The target is the bacterial sulfurtransferase complex subunit TusB.

Target sequence: MLVLIKSSPDTDEGRRGLKMARDLSADIVFLQDGVYFALSEMIDGFCGTAYATEEDLALRGLRDRVNGVKVVGWEELVDMMADEEKVIGAI

Starting binder sequence: SHNPFFFYFDVLYEMVENALRKPLDKEEIERAVRRFQRLIDKFEKELEEAEEGDEDDEFFFSSEEELEEFERIKKDIERLIKELKALNQ

Backbone model:
Amino acid sequence: MLVLIKSSPDTDEGRRGLKMARDLSADIVFLQDGVYFALSEMIDGFCGTAYATEEDLALRGLRDRVNGVKVVGWEELVDMMADEEKVIGAI
Amino acid sequence: SHNPFFFYFDVLYEMVENALRKPLDKEEIERAVRRFQRLIDKFEKELEEAEEGDEDDEFFFSSEEELEEFERIKKDIERLIKELKALNQ
């Protein structure tokens, strides 16, 4: 199961999305403003795999500042979404 | 409970736009189109299975207006994919 988060950590939507991914034991992909989660302690102790898109990180100048996430391009993200049994988002 | 009318089509729309902004060669365009079509087909299968099941599951659309909006977004994405194919010309 894959949860996609496009909302930033300073939004209710983004924080709710992270909680949902934890509750579902899902993997999570941060995209758009959601990539700011990769700079925060909010993903500490996340049991699934966390991803952030390279394109969104680069647009925000964050590529060298992320921690605790795997960086993926749009091609890999499409393959992940197609291969997952269920995709939720983008939140 | 959740209402899962959140769709990955907004993400797909952005990914097609990203592909349109890149200088892709013919093989890259063909691979991108195949990937996008595969994802559309997967989502249509999921929607079809949801419609065939009793729609008492809280993960389905909450109204026909949401379904109609989703179909409109799908058509917009298909148009963008045609634009991507046109770059081979």
């Amino acid at each position: 199961m894959l949860v996609l988060i496009k909302s930033s950590p300073d939004t209710d939507e983004g924080r709710r999305g992270l909680k949902m991914a934890r509750d579902l034991s899902a993997d999570i992909v941060f995209l758009q403003d959601g990539v700011y989660f990769a700079l925060s302690e909010m993903i500490d102790g996340f049991c699934g795999t966390a991803y952030a898109t390279e394109e969104d990180l680069a647009l925000r100048g964050l590529r060298d500042r992320v921690n605790g996430v795997k960086v993926v391009g749009w091609e890999e993200l499409v393959d992940m979404m197609a291969d997952e049994e269920k995709v939720i988002g983008a939140i | 409970s959740h209402n899962p009318f959140f769709f990955y089509f907004d993400v797909l729309y952005e990914m097609v736009e990203n592909a349109l902004r890149k200088p892709l060669d013919k093989e890259e365009i063909e691979r991108a189109v195949r990937r996008f079509q595969r994802l559309i087909d997967k989502f249509e299968k999921e929607l079809e299975e949801a419609e065939e099941g009793d729609e008492d599951d809280e993960f389905f659309f909450s109204s026909e207006e949401e379904l109609e909006e989703f179909e409109r977004i799908k058509k917009d994405i298909e148009r963008l994919i045609k634009e991507l194919k046109a770059l081979n010309q």

All structures and changes in binding described here are computed predictions, not measurements.

## Mutant 1: F6M

What does F6M do in the binder's first helix, where F6 only grazes target G89?

Result: It is predicted to weaken binding, and the starting design remains the reference. No reliable pose emerges, and so faint an original contact does little to explain the loss.

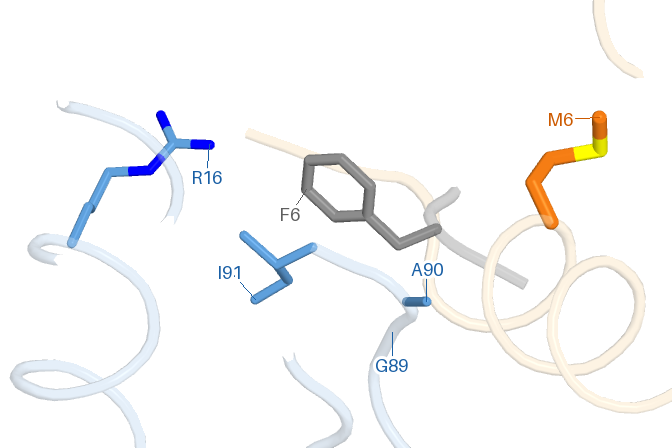
F6M overlaid on the earlier pose near target R16, G89, A90 and I91, with the old side chain gray, the new one orange and target residues blue. Here and below, any dashes link polar atoms that lie close in one sampled model; some don't hold up in repeat predictions, and the text doesn't count them.

## Mutant 2: V11K

V11, in the first helix, rests against target L4, L31 and M81. What happens with V11K?

Result: Predicted binding is about the same, so the reference stays. The pose shifts: K11 and binder Y8 meet target W74, while the binder's links to target K6 and Q32 disappear. The rearrangement may spare lysine from burying its charge in valine's hydrophobic site.

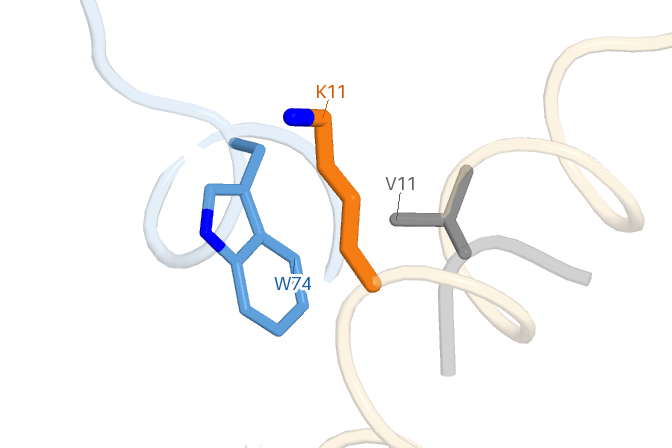
V11K beside target W74, with the old binder overlaid on the new pose.

## Mutant 3: R38L and F59H

In the second helix, R38 forms salt bridges with target D79 and D83 and leans on A82; loop residue F59 has no steady target contact. How do R38L and F59H fare?

Result: The modelled interface deteriorates, and neither is kept. The pose is uncertain. Leucine cannot pair with the aspartates, a plausible cause, though F59H may contribute.

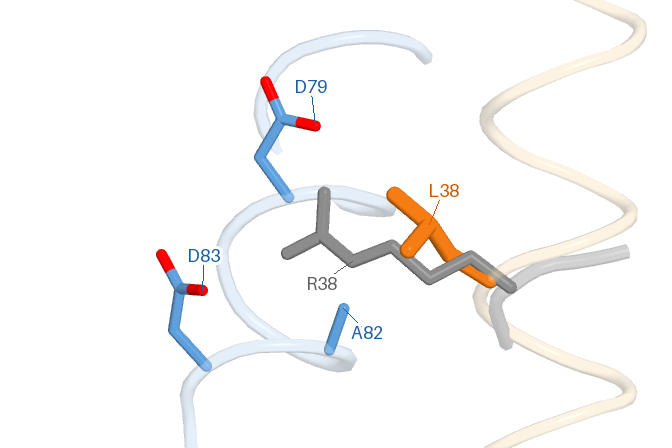
R38L with target D79, A82 and D83.

## Mutant 4: F7H, A32P and L39N

F7, in the first helix, makes backbone hydrogen bonds with target G89 and A90. In the second, A32 touches target W74, and L39 meets V78, M81 and A82. What follows from F7H, A32P and L39N?

Result: This mutant is predicted to bind more weakly, has no dependable pose and is dropped. Proline may disrupt the helix and asparagine may suit the nonpolar patch poorly, but the effects cannot be separated.

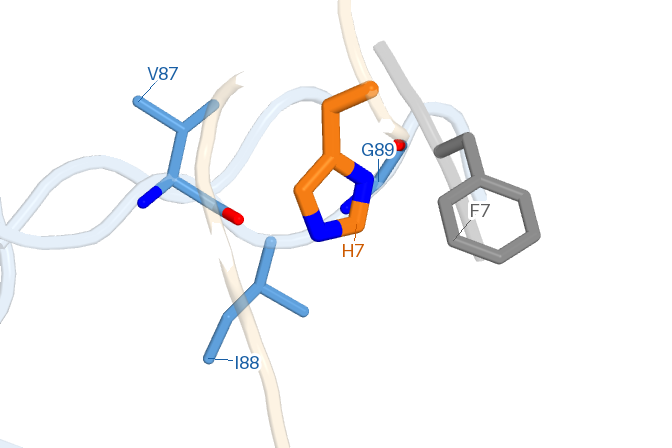
F7H with target V87, I88 and G89.

## Mutant 5: K42I

K42, in the second helix, lies against target A82 and hydrogen-bonds to the backbone of E84. What is the effect of K42I?

Result: The modelled interaction gets weaker, so lysine stays. No pose can be trusted, but isoleucine's lack of a side-chain hydrogen-bond donor is a likely cause.

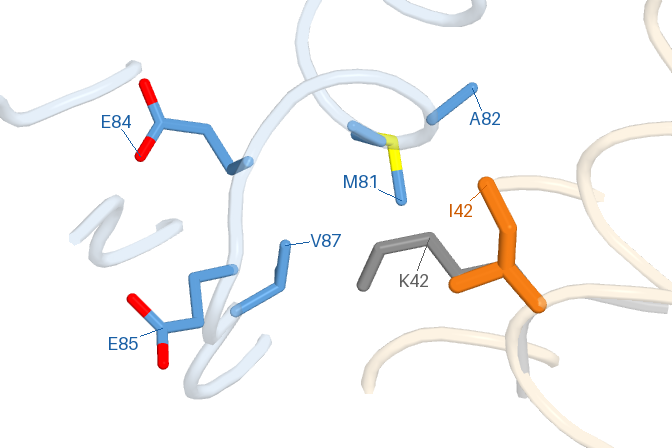
K42I with target M81, A82, E84, E85 and V87.

## Mutant 6: F7L and E14I

F7 pairs with the target backbone at G89 and A90. Along the same helix, E14 hydrogen-bonds to target Q32 but sits near the like-charged D56. How do F7L and E14I compare?

Result: They score below the reference in the prediction and are discarded. The binder's placement is unresolved. Losing the Q32 bond may outweigh any relief from repulsion, or the aromatic ring at position 7 may matter.

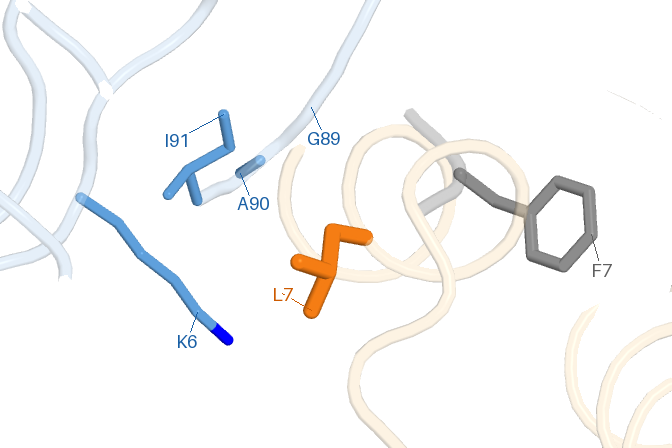
F7L overlaid on the earlier pose near target K6, G89, A90 and I91.

## Mutant 7: Y8Q and L12I

In the first helix, Y8 lies on target M81 and V87 and makes a backbone hydrogen bond with G89; L12 has no lasting target contact. What do Y8Q and L12I bring?

Result: The pair is predicted to strengthen binding greatly and becomes the reference. Q8 hydrogen-bonds to the backbone of target V87, while I12 remains off the interface. Binder N18 gains contact with target E55 and W74, although salt bridges to target K6 and E75 lapse. Glutamine's amide probably suits the exposed backbone, but L12I could also contribute.

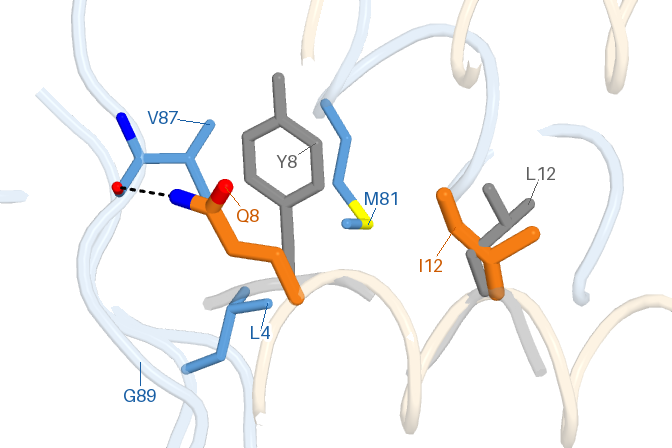
Y8Q and L12I with target L4, M81, V87 and G89.

## Mutant 8: K22A

Loop residue K22 forms a salt bridge with target E55 and lies against W74. What does K22A change?

Result: The modelled interface improves, and K22A joins the reference. A22 only brushes target W74, but binder L24 now settles against the ring. The smaller residue may let the loop fit better, outweighing the lost salt bridge.

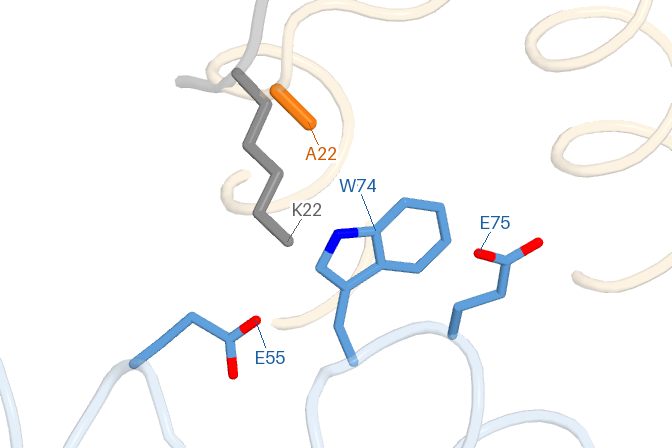
K22A with target E55, W74 and E75.

## Mutant 9: F9A, N18R and E78R

N18, in the first helix, touches target E55 and W74. Binder F9, in the same helix, and E78, in the third, have no steady target contacts. What comes of F9A, N18R and E78R?

Result: This mutant is predicted to bind more tightly, and all three substitutions enter the reference. R18 keeps the packing and adds salt bridges to target E55 and D56; A9 and R78 stay off the interface. Matching that acidic patch is the likeliest benefit, though N18R is not tested alone.

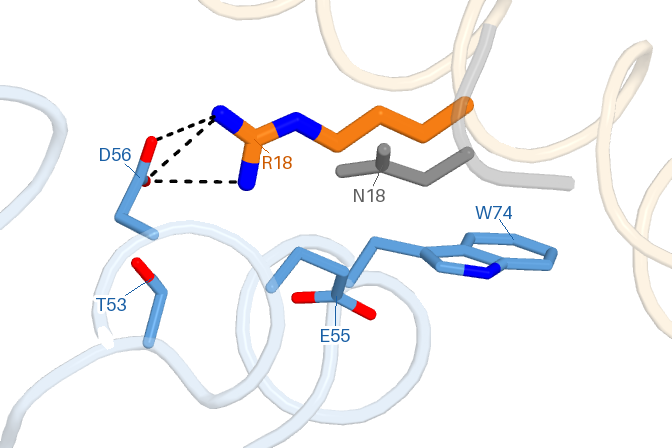
N18R with target T53, E55, D56 and W74.

## Mutant 10: R18P, D25S and E83R

R18 pairs with target E55 and D56 and rests on W74. Binder D25, in a loop, and E83, in the third helix, make no regular target contact. What about R18P, D25S and E83R?

Result: The modelled interaction gets much weaker, and the reference stands. There is no credible pose. Proline removes the charge and may distort the helix, making it the main suspect.

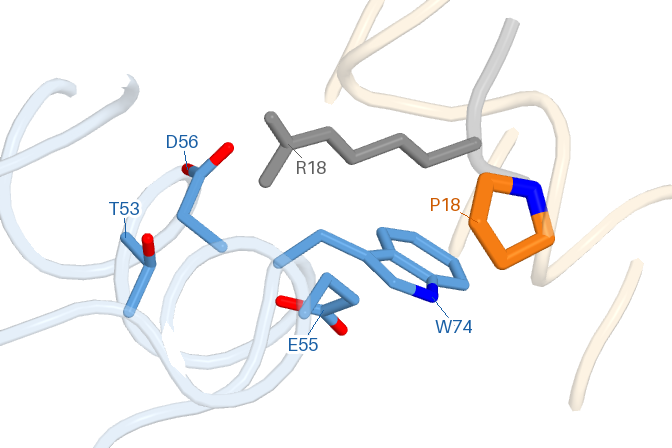
R18P overlaid on the earlier pose near target T53, E55, D56 and W74.

## Mutant 11: P4S, F5Y and D57I

Early in the first helix, P4 skims target G89, while F5 and loop residue D57 lack steady target contacts. How do P4S, F5Y and D57I perform?

Result: Predicted binding is essentially unchanged, and none is adopted. S4 hydrogen-bonds to the backbone of target G89 and binder D10 regains its salt bridge to target K6, but binder Q8 loses its G89 bond. These changes may offset one another.

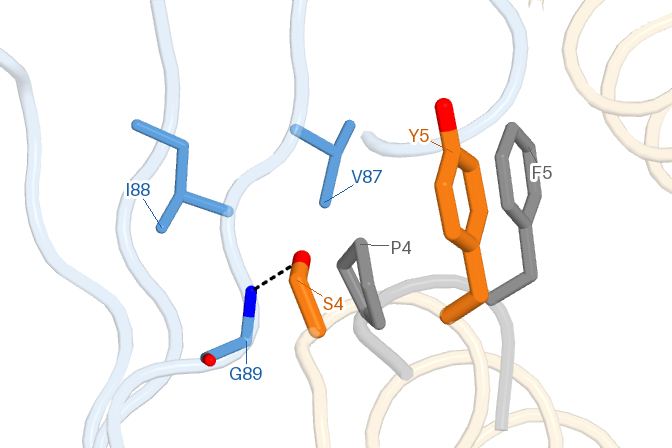
P4S and F5Y with target V87, I88 and G89.

## Mutant 12: R18V

What happens when R18V alone replaces the arginine that spans target E55, D56 and W74?

Result: It is predicted to weaken binding sharply, so arginine stays. V18 still touches target W74, but the salt bridges vanish and binder M15 loses contact with the ring. Hydrophobic contact alone seems a poor replacement for arginine's reach and charge.

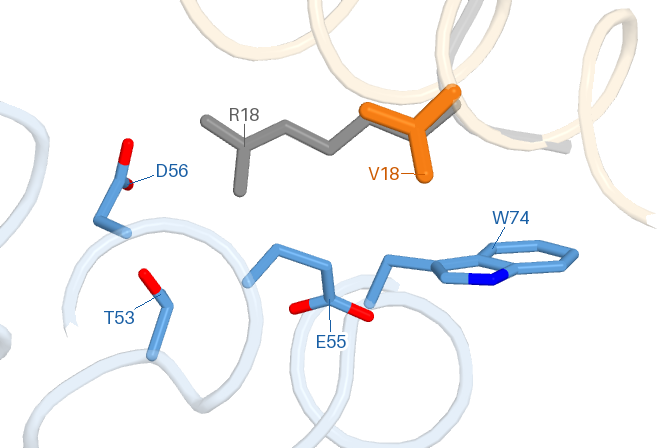
R18V with target T53, E55, D56 and W74.

## Mutant 13: F7E, D41A and D57I

F7 now rests on target G89; binder D41, in the second helix, and loop residue D57 have no steady target contacts. What do F7E, D41A and D57I do?

Result: The modelled interface deteriorates badly, leaving no reliable pose, and the mutant is dropped. D57I is tolerated in mutant 11, which points toward the other substitutions. Glutamate may be a poor stand-in for a ring lying against the target backbone.

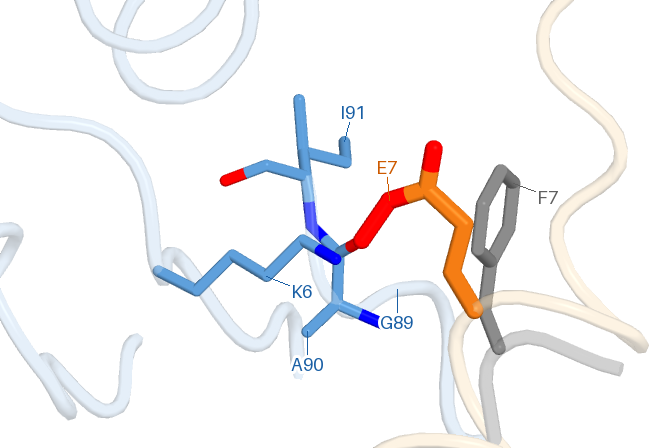
F7E with target K6, G89, A90 and I91.

## Mutant 14: P4S and E14D

P4 lightly touches target G89, and E14 hydrogen-bonds to target Q32 near D56. How does P4S fare with E14D?

Result: The modelled interaction holds about level, and the reference is retained. S4 brushes target V87, I88 and G89. D14 keeps the Q32 bond without the close approach to D56, suggesting that either acidic side chain can serve.

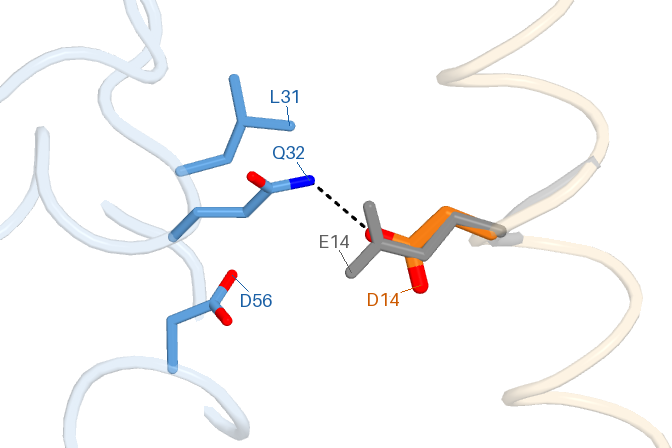
E14D with target L31, Q32 and D56.

## Mutant 15: A22K, L24V and L39A

In the binder's loop, A22 grazes target W74 and L24 presses against it; L39, in the second helix, covers target V78, M81 and A82. What follows from A22K, L24V and L39A?

Result: This mutant is predicted to bind far more weakly and is set aside. Its pose is undetermined. It undoes the favorable K22A and shortens both leucines, so poorer packing at either site could be responsible.

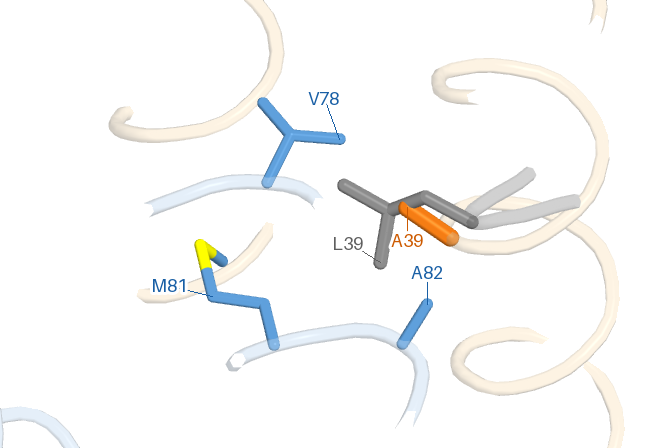
L39A with target V78, M81 and A82.

## Mutant 16: R38S and E46R

R38 pairs with target D79 and D83 and contacts A82; farther along the second helix, E46 just reaches target E85. What is the effect of R38S and E46R?

Result: The prediction scores them far below the reference, and neither is kept. S38 only grazes target A82, and R46 finds no steady partner. The lost salt bridges probably explain this, consistent with mutant 3, though neither mutant changes R38 alone.

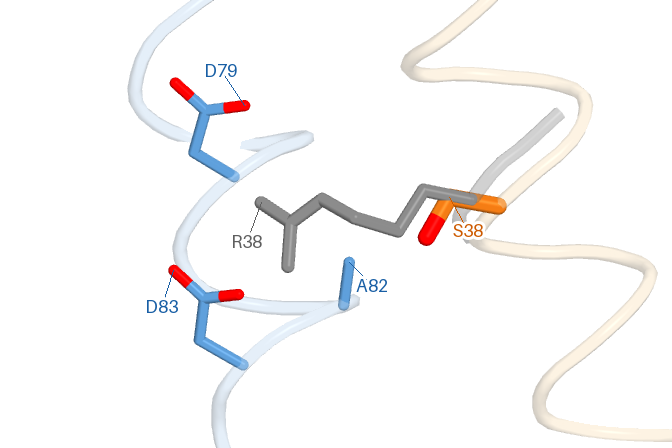
R38S with target D79, A82 and D83.

## Mutant 17: E68Q

E68, in the third helix, has no regular contact with the target. What does E68Q do?

Result: Predicted binding hardly changes, and the reference stays. Q68 also makes no steady contact, as might be expected of a conservative substitution away from the interface.

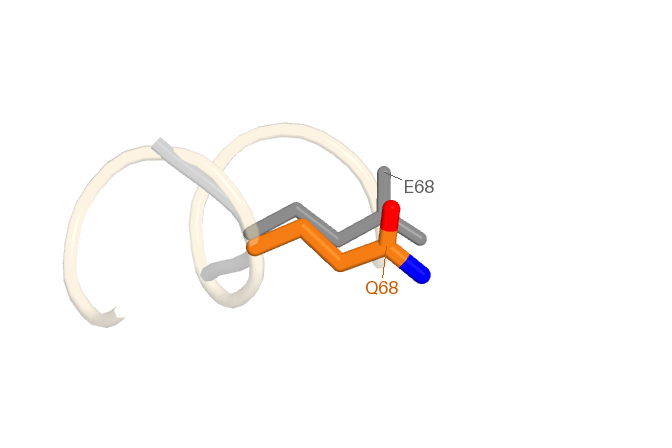
E68Q, with no target residue close enough to be drawn.

## Mutant 18: Q8I

Q8 lies against target V87 and hydrogen-bonds to the backbone there and at G89. What happens with Q8I?

Result: The modelled interaction gets far weaker, so glutamine stays. No dependable pose is found. Isoleucine lacks the amide, supporting the inference from mutant 7 that this site prefers a side chain able to bond to the target backbone.

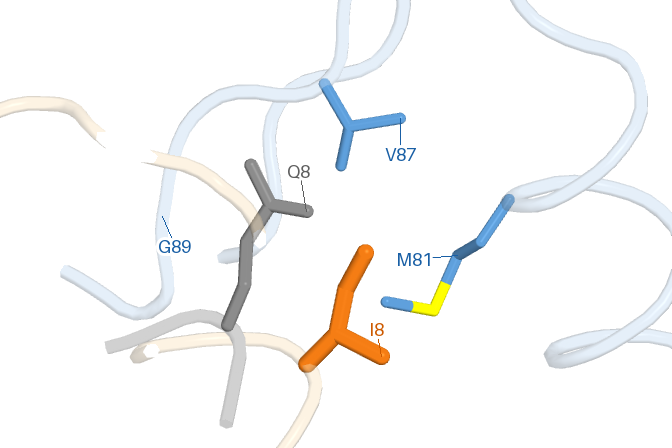
Q8I with target M81, V87 and G89.

## What the target wants

The best design is mutant 9, carrying Y8Q, F9A, L12I, N18R, K22A and E78R. It is predicted to bind far more tightly than the starting design, with a confidently modelled interface.

Final binder sequence: SHNPFFFQADVIYEMVERALRAPLDKEEIERAVRRFQRLIDKFEKELEEAEEGDEDDEFFFSSEEELEEFERIKKDIRRLIKELKALNQ

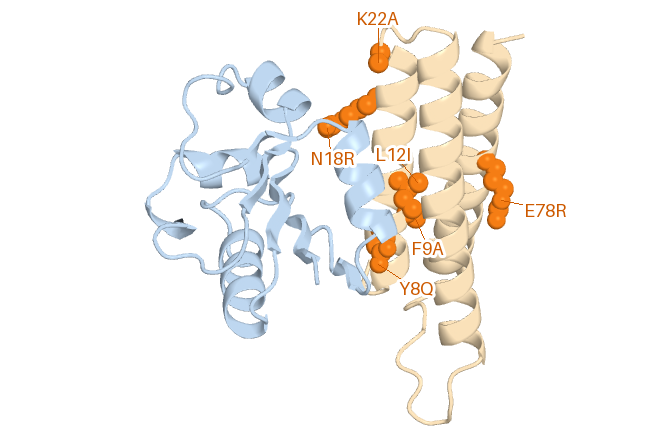
The final complex, with the target pale blue, the binder pale orange and side chains that differ from the start as orange spheres.

The predictions favor a nonpolar center. Binder M15, A19, L24, A32 and F36 surround target W74, L39 covers target V78, M81 and A82, and V11 meets target L4, L31 and M81. Most of this rests on modelled contacts rather than isolated substitutions, and V11K is tolerated with a shifted pose.

Around that center, the predictions favor long, positive side chains: binder R18 for target E55 and D56, and R35 and R38 for the patch around D79 and D83. Exposed target backbone appears to suit the hydrogen-bond donors Q8 and K42. Either acidic residue works at binder position 14, facing target Q32, and alanine is preferred to lysine at 22.

The predictions argue against swapping Q8, R18 or K42 for branched hydrophobic residues. Replacing F7, R38 or L39, or putting proline inside the contacting helices, also looks unfavorable, although that evidence comes only from combined substitutions.